Q: The target is a HEAT repeat domain-containing protein from Chloroflexota: MLGCAGINGYMPDKRVIEYHLSRLHDRSPAARIKAIRELGLLGDPATLEPLQVIFKNDPDAEVRKAAQDAGRAIFLKQREQSSAS

The starting binder is a nanobody, numbered sequentially along its chain: QVQLQESGGGLVQAGGSLRLSCAASGRTFSLSNVGWFRQAPGKEREFVATIVVFFGVPYYTDSVKGRFTISRDNAKNTVYLQMNSLKPDDTAVYYCAAAQRLKGLLKREDQYDYWGQGTQVTVSS

This is the structural model for those sequences.
């Protein structure tokens, strides 16, 4: 169903976000990075705080970098939308 | 309990510069999520700038872009607001604010947990 990804504010977006948030605790750094990048693409500012926690605390440097990259992307997107308002 | 203290305010001629500082009491509190606000006489307090370590880029209200620079010194746990090309319209009490946790984009007062008492900046013609 194409509408799951294209319907803003609907249940599928929350469940996808929650799925990737749960994967931030995976033992594999590669799995954590994949989840982080998906959260960055989804662009929900509610995920900024969890991403900041990863940036501060994750033992893997590449995971920390991925978290910052995702957080910055979300911030810049929201800043652009805020200016258009 | 965290307390913020601004310093560096004063009287300056138009076109001049000032650097404001914001330091936190309690050395365990990191100034990772910081904003500056200002309140001119008879006006509501307004957002000026924010710096968040996580984002790595600062954000400014339109009226100060290109003139003001917010920065952070990790070693001193201090945030600065460098104010260049000051105008009489910049006259206000300037407040430093900090958040324990990141809330939204940190452009609104309700997204901050701790506030300083403010420092007066007066720009004369």
């Amino acid at each position: 169903m194409l509408g799951c990804a294209g319907i803003n504010g609907y249940m599928p977006d929350k469940r996808v976000i929650e799925y990737h948030l749960s994967r931030l605790h995976d033992r594999s750094p590669a799995a954590r990075i994949k989840a982080i990048r998906e959260l960055g693409l989804l662009g929900d500012p509610a995920t900024l705080e969890p991403l900041q926690v990863i940036f501060k605390n994750d033992p893997d440097a590449e995971v920390r970098k991925a978290a910052q990259d995702a957080g910055r992307a979300i911030f810049l997107k929201q800043r652009e939308q805020s200016s258009a308002s | 309990q965290v307390q913020l203290q601004e310093s560096g305010g004063g009287l300056v001629q138009a076109g001049g510069s000032l650097r404001l500082s914001c330091a936190a009491s309690g050395r365990t509190f990191s100034l990772s999520n910081v904003g500056w606000f200002r309140q001119a006489p008879g006006k509501e307090r307004e957002f000026v700038a924010t710096i968040v370590v996580f984002f790595g880029v600062p954000y400014y209200t339109d009226s100060v872009k290109g003139r003001f620079t917010i920065s952070r010194d990790n070693a001193k746990n201090t945030v600065y607001l460098q104010m260049n090309s000051l105008k009489p319209d910049d006259t206000a009490v300037y407040y430093c604010a900090a958040a324990q946790r990141l809330k939204g984009l940190l452009k609104r007062e309700d997204q901050y947990d701790y506030w300083g008492q403010g420092t007066q900046v007066t720009v004369s013609s």

A: Every structure and outcome here is a computed prediction, not a measurement.

Q: Round 1 makes Y59N and L105I in the binder. Tyr59 rests against target Arg79, and Leu105 against target Phe75 and Gln78. Does predicted binding drop?

A: Yes, it drops. The variant has no reliable placement on the target, so its contacts are unknown. Either mutation might disturb the packing, and the starting design remains the parent sequence.

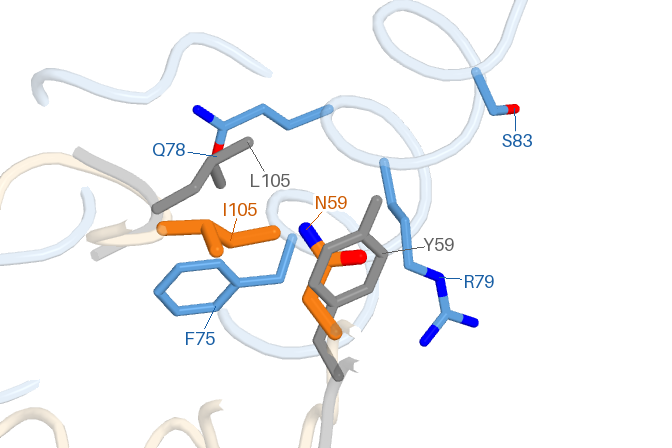
Y59N and L105I near target Phe75, Gln78 and Arg79, with old side chains gray, new ones orange and target residues blue. Only one of the repeated predictions is pictured each time, with dashes for its possible hydrogen bonds; the description keeps to bonds found in a majority of the models.

Q: Round 2 is F55L. Binder Phe55 touches target Leu48 and Phe75 and makes a backbone hydrogen bond to Arg72. Would the variant outcompete the parent sequence?

A: Plausibly not; the predictions look evenly matched. Leu55 lies against target Gly71 and Phe75, while binder Val57 loses touch with Phe75. A nonpolar side chain seems to suffice without a ring, but the mutation is not kept.

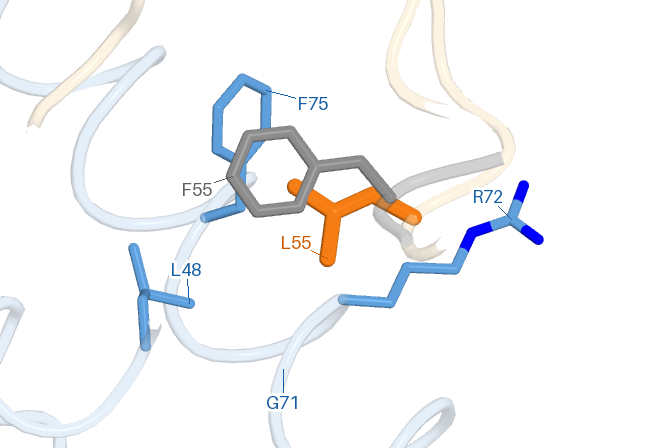
F55L with target Leu48, Gly71, Arg72 and Phe75.

Q: Round 3 combines Y59F, R101T and L105P. Binder Tyr59 meets target Arg79, Arg101 forms a salt bridge with target Glu49, and Leu105 touches target Phe75 and Gln78. Does this strengthen binding?

A: No, predicted binding gets much weaker, and no dependable pose emerges. Threonine removes a charge, phenylalanine a hydroxyl, and proline restricts the CDR3 backbone; any could contribute. The parent sequence stands.

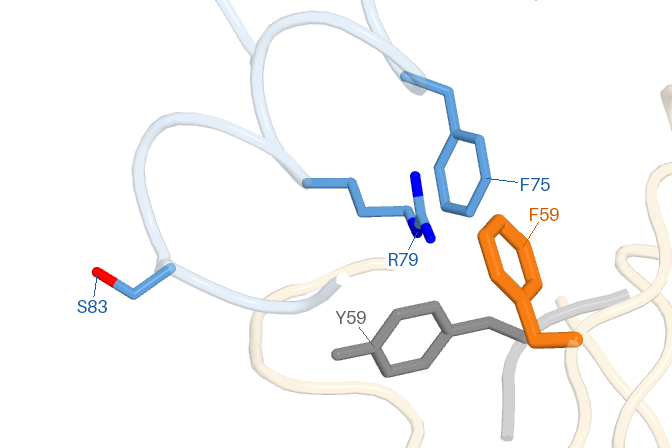
Y59F beside target Phe75, Arg79 and Ser83.

Q: Round 4 tries N33Y, F54Y and L102N. Binder Asn33 hydrogen-bonds to target Gln52, and Leu102 touches target Leu48. Binder Phe54 sits among target Leu48, Leu51, Gln52, Phe55, Ala67, Gln68 and Gly71. Gain, loss, or wash?

A: A large predicted loss, so none is kept. The placement is uncertain, but adding polar groups at 54 and 102 may suit this mostly nonpolar patch poorly, and the bulk at 33 could also matter.

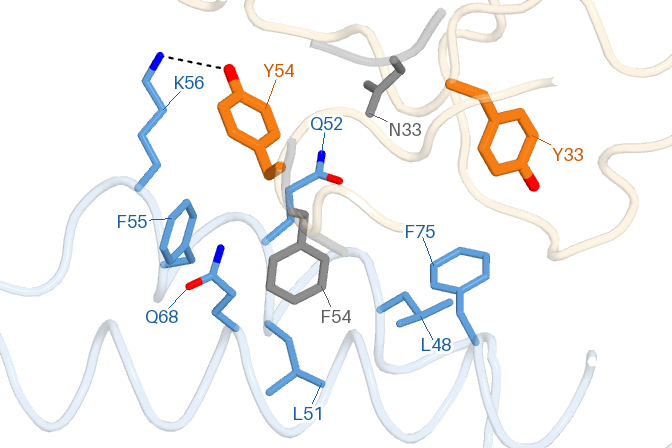
F54Y and N33Y with target Leu48, Leu51, Gln52 and Phe55.

Q: Round 5 is R101L alone, replacing the binder arginine that lies against target Glu49 and pairs with its charge. In which direction does it push binding?

A: Downward, in the prediction, with no trustworthy pose. Leucine cannot form a salt bridge, which suggests that the pairing helps hold this parent sequence in place. Arg101 stays.

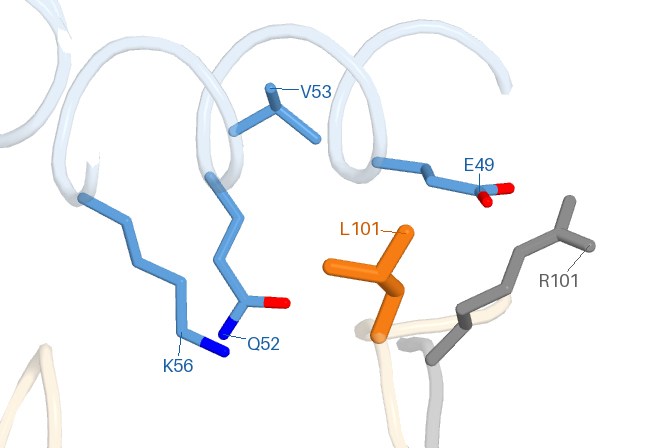
R101L near target Glu49, Gln52, Val53 and Lys56.

Q: Round 6 makes V57M, where binder Val57 leans on target Phe75. Judge the variant: does binding drop?

A: Yes, it is predicted to drop, and Val57 stays. Methionine is longer and more flexible, but without a settled pose the contacts offer no explanation.

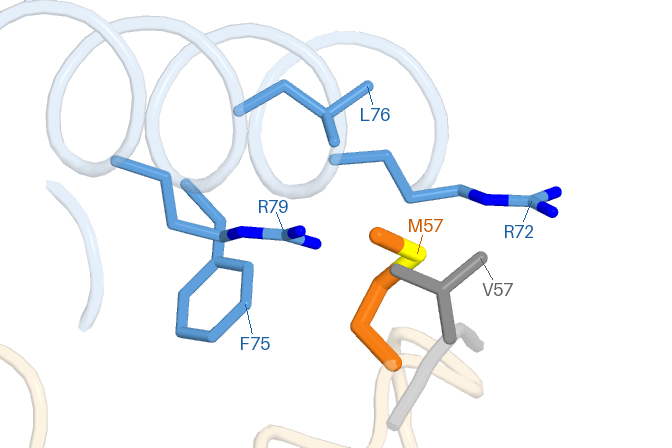
V57M with target Arg72, Phe75, Leu76 and Arg79.

Q: Round 7 brings F55Y, G56Y and R101P. Binder Phe55 touches target Leu48 and Phe75, Gly56 grazes target Arg72, and Arg101 pairs with target Glu49. Would this outcompete the parent sequence?

A: No, it is expected to lose, and is set aside. Its contacts are unresolved. Giving up the salt bridge may hurt, as might either new tyrosine in CDR2.

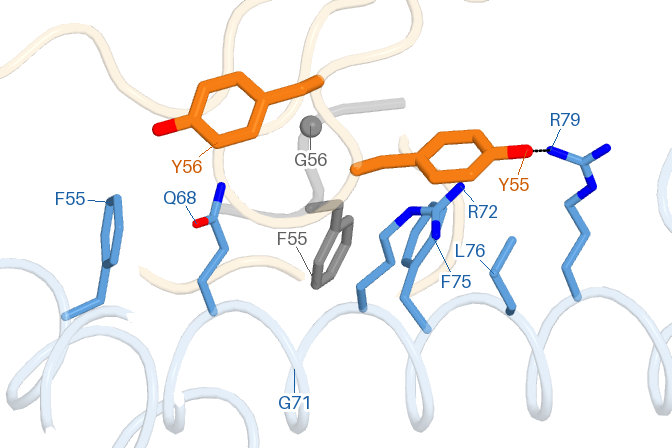
F55Y and G56Y near target Gln68, Gly71, Arg72 and Phe75.

Q: Round 8 tries N33Y, F54Q and R101N. Binder Asn33 bonds to target Gln52, Phe54 fills the pocket by target Leu48 and Leu51, and Arg101 pairs with target Glu49. Does binding strengthen?

A: No, modelled binding gets far weaker, with no clear docking position. Removing both the pocket's ring and the positive charge is plausibly costly, though the mutations' effects cannot be separated. All are discarded.

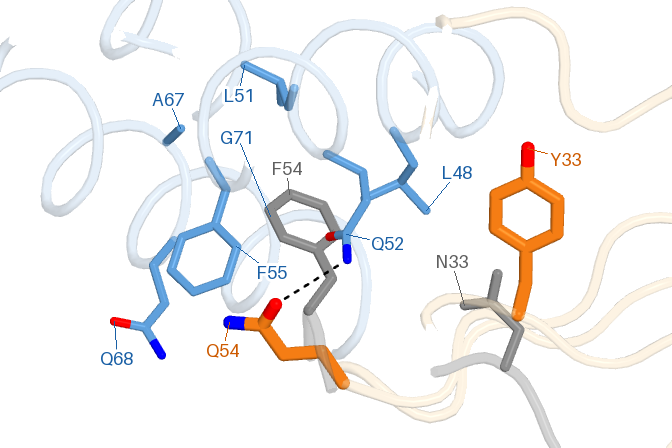
F54Q and N33Y with target Leu48, Leu51, Gln52 and Phe55.

Q: Round 9 pairs F54L with F55K. Binder Phe54 occupies that pocket, and its neighbour Phe55 touches target Leu48 and Phe75. Quick check: gain, loss, or wash?

A: A large computed loss, leaving the parent sequence unchanged. The pose is doubtful, but leucine may underfill the pocket, and lysine would bring a charge to a greasy surface.

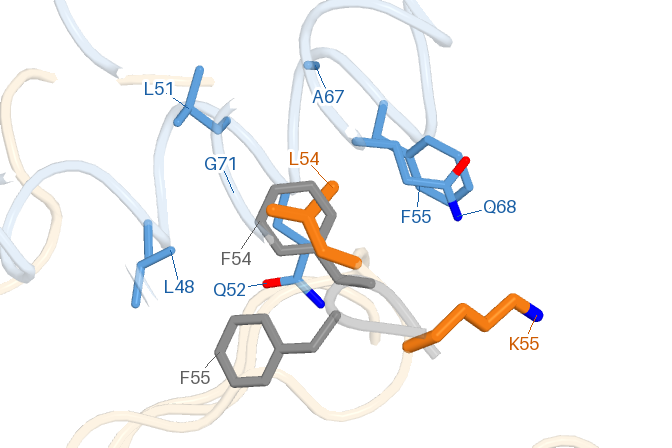
F54L and F55K among target Leu48, Leu51, Phe55 and Gly71.

Q: Round 10 takes L105I alone, at the binder leucine touching target Phe75 and Gln78. Which way does it push binding?

A: Sharply downward in the prediction, further than alongside Y59N, so Leu105 stays. No convincing pose appears. Isoleucine is similarly nonpolar but branches nearer the backbone, so shape probably matters here.

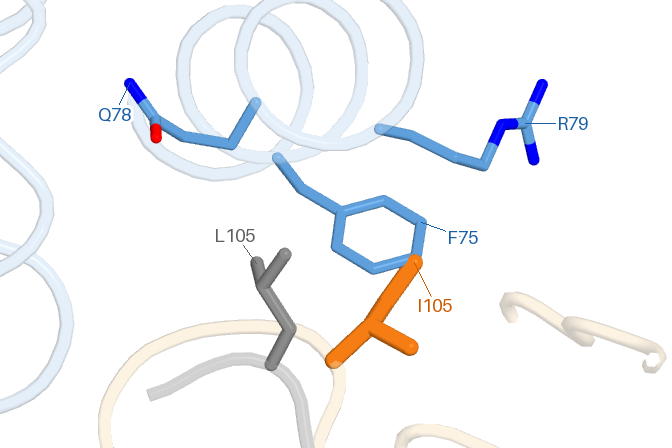
L105I, laid onto the parent sequence's pose, with target Phe75, Gln78 and Arg79.

Q: Round 11 combines F54L and L102R. Binder Phe54 sits in the pocket, and both it and Leu102 touch target Leu48. Does binding drop?

A: Yes, predicted binding drops steeply, and neither is kept. The new contacts are unknown. A smaller pocket residue, a charge beside target Leu48, or both could be responsible.

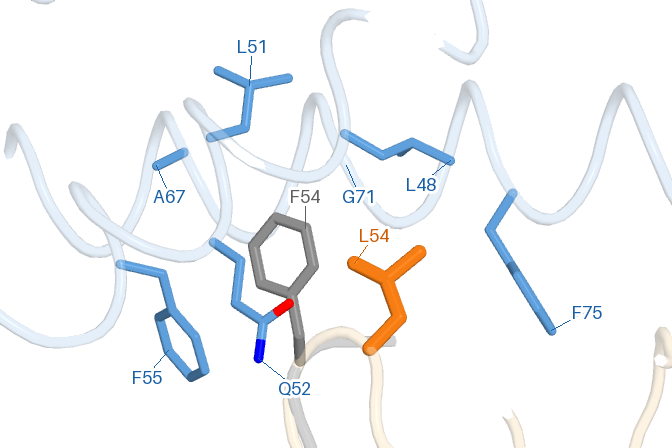
F54L with target Leu48, Leu51, Gln52 and Phe55.

Q: Round 12 is F55Y alone, at the binder ring lying against target Leu48 and Phe75. Would it outcompete the parent sequence?

A: No, it is predicted to lose heavily, by more than the round 7 combination, and it cannot be placed reliably. Since leucine is tolerated here, the added hydroxyl may be too polar or reach too far. The parent sequence stands.

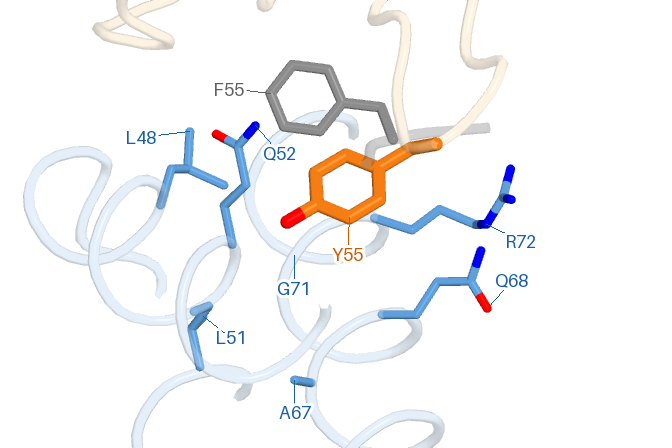
F55Y near target Leu48, Gln68, Gly71 and Arg72.

Q: Round 13 makes F55R and L102W. Binder Phe55 touches target Leu48 and Phe75, and binder Leu102 also meets Leu48. Do they strengthen binding?

A: No, computed binding gets much weaker, with the placement unresolved. Arginine's charge may suit this nonpolar surface badly, or tryptophan may crowd it. Both are dropped.

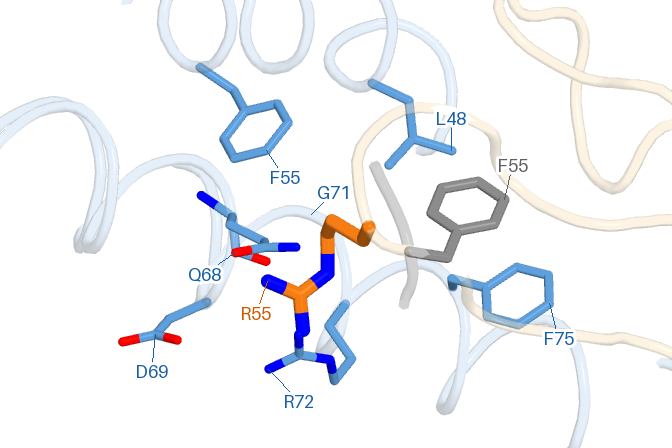
F55R, overlaid on the parent sequence's pose, with target Leu48, Gly71, Arg72 and Phe75.

Q: Round 14 tries F55P and G56M. Besides touching target Leu48 and Phe75, binder Phe55 makes a backbone hydrogen bond to target Arg72, which binder Gly56 just brushes. Gain, loss, or wash?

A: A predicted loss, and neither is kept. There is no firm pose to inspect, but adding proline while removing glycine could distort the CDR2 turn.

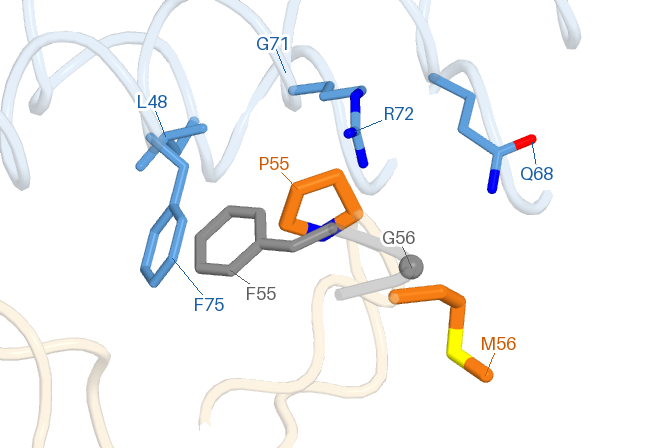
F55P and G56M with target Leu48, Gly71, Arg72 and Phe75.

Q: Round 15 brings S32Q, F54W and G104F. Binder Ser32 has no lasting target contact, Phe54 fills the pocket, and Gly104 only skims target Leu48. In which direction do they push binding?

A: Strongly upward, by prediction, and this variant becomes the parent sequence. Gln32 hydrogen-bonds to target Gln52. Trp54 keeps the pocket contacts except Ala67, along with a backbone hydrogen bond to target Gln68. Phe104 spreads across target Leu48, Phe75, Gln78 and Arg79.

The pose also shifts. Binder Phe29 gains a backbone hydrogen bond to target Lys56, Val52 meets target Phe75, and binder Phe55 trades target Leu48 for Gly71. Binder Asn33 loses its bond to Gln52, and Arg101 no longer lies against Glu49. The added rings plausibly bury more nonpolar surface, but no single mutation can take the credit.

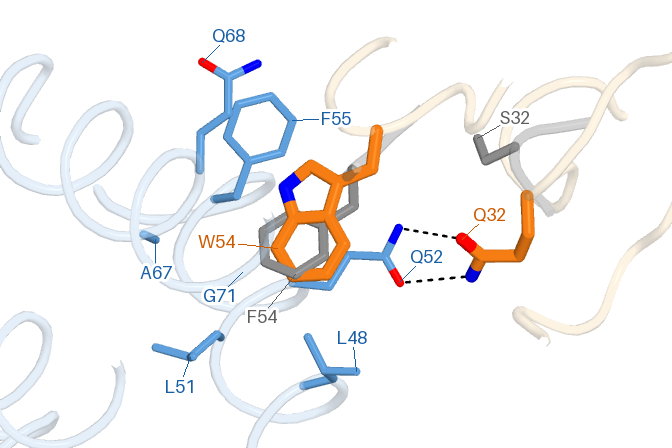
F54W and S32Q with target Leu48, Leu51, Gln52, Phe55 and Gln68.

Q: Round 16 pairs V52I with P58L. Binder Val52 touches target Phe75, and Pro58 makes a backbone hydrogen bond to target Arg79. Judge the variant: does binding drop?

A: Yes, it is predicted to fall far below the new parent sequence, so both are rejected. The pose is uncertain. Isoleucine may crowd Phe75, or losing proline may loosen the backbone facing Arg79.

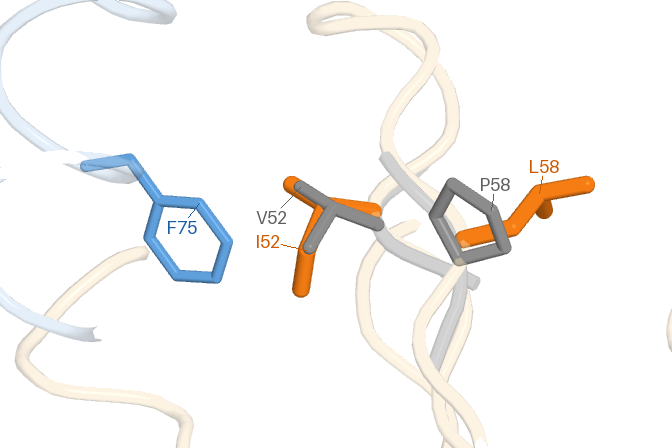
V52I and P58L with target Phe75.

Q: Round 17 makes F55L and K107E. Binder Phe55 now touches target Gly71, Arg72 and Phe75, while Lys107 has no consistent partner. Would this outcompete the parent sequence?

A: Yes, the prediction suggests it would, and both mutations carry forward. Leu55 keeps those contacts and adds a backbone hydrogen bond to Arg72, while Glu107 forms a salt bridge with target Arg79. Binder Tyr59 and Leu106 settle against target Phe75, and Leu102 against target Leu48; binder Val57 leaves target Phe75 and Leu76.

The charge pair is a tempting explanation, since F55L alone is neutral in round 2. That result comes from a different parent sequence, however, so either mutation could contribute.

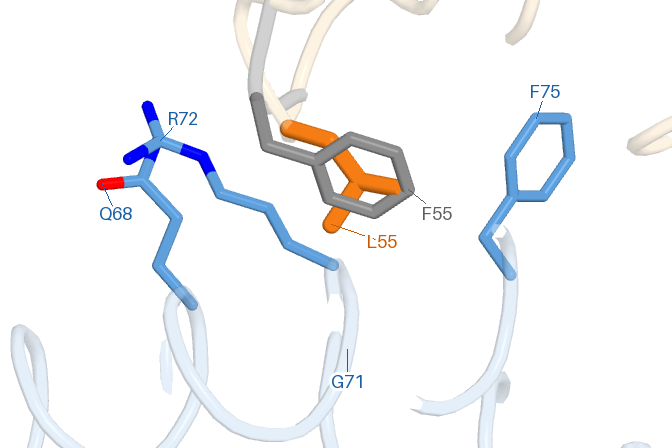
F55L beside target Gln68, Gly71, Arg72 and Phe75.

Q: Round 18 is V57L, with binder Val57 now resting on target Arg72. Does it strengthen binding?

A: Yes, it strengthens predicted binding and is kept. Leu57 still touches Arg72, so no new partner explains the gain. Leucine may fit better along arginine's nonpolar stem. Length alone is no guarantee, given methionine's loss in the starting design.

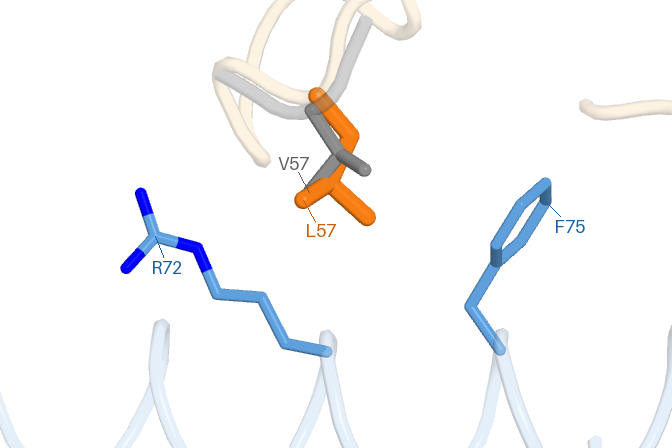
V57L with target Arg72 and Phe75.

Q: Which design comes out best overall?

A: The one carrying S32Q, F54W, F55L, V57L, G104F and K107E. It has a confidently modelled interface and is predicted to bind far better than the start: QVQLQESGGGLVQAGGSLRLSCAASGRTFSLQNVGWFRQAPGKEREFVATIVVWLGLPYYTDSVKGRFTISRDNAKNTVYLQMNSLKPDDTAVYYCAAAQRLKFLLEREDQYDYWGQGTQVTVSS

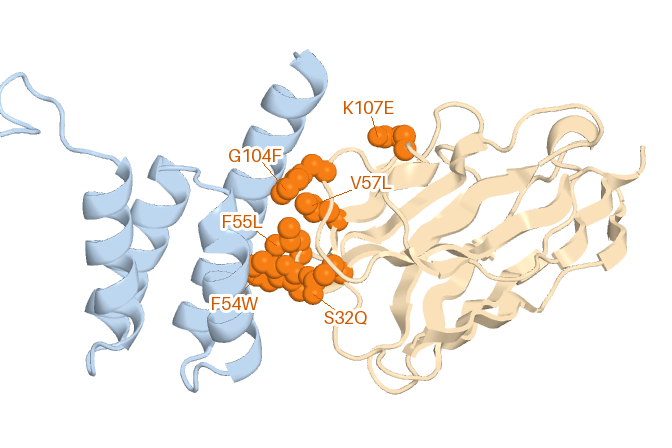
The whole final complex, with the target pale blue, the binder pale orange and side chains that differ from the start as orange spheres.

Q: What does this target want from a binder?

A: The predictions favor close nonpolar cover of its helices. Binder position 54 suits a large aromatic, with tryptophan sitting among target Leu48, Leu51, Gln52, Phe55 and Gly71 in the best design. Target Phe75 is the other hub, surrounded by binder Val52, Leu55, Tyr59, Leu102, Phe104 and Leu106. Position 55 accepts leucine or phenylalanine, and 57 favors leucine against target Arg72.

Around that core, the favored design has matched polar partners: binder Gln32 with target Gln52, and binder Glu107 with target Arg79. Like Trp54 and Phe104, these arrive with other mutations, so their individual worth is uncertain.

In the starting design, the predictions argue against tyrosine at 55, methionine at 57, isoleucine at 105 and leucine in place of Arg101. More tentatively, the combinations suggest avoiding leucine, glutamine or tyrosine at 54, positive charges at 55 or 102, new prolines in the contact loops, and changing Val52 and Pro58 together.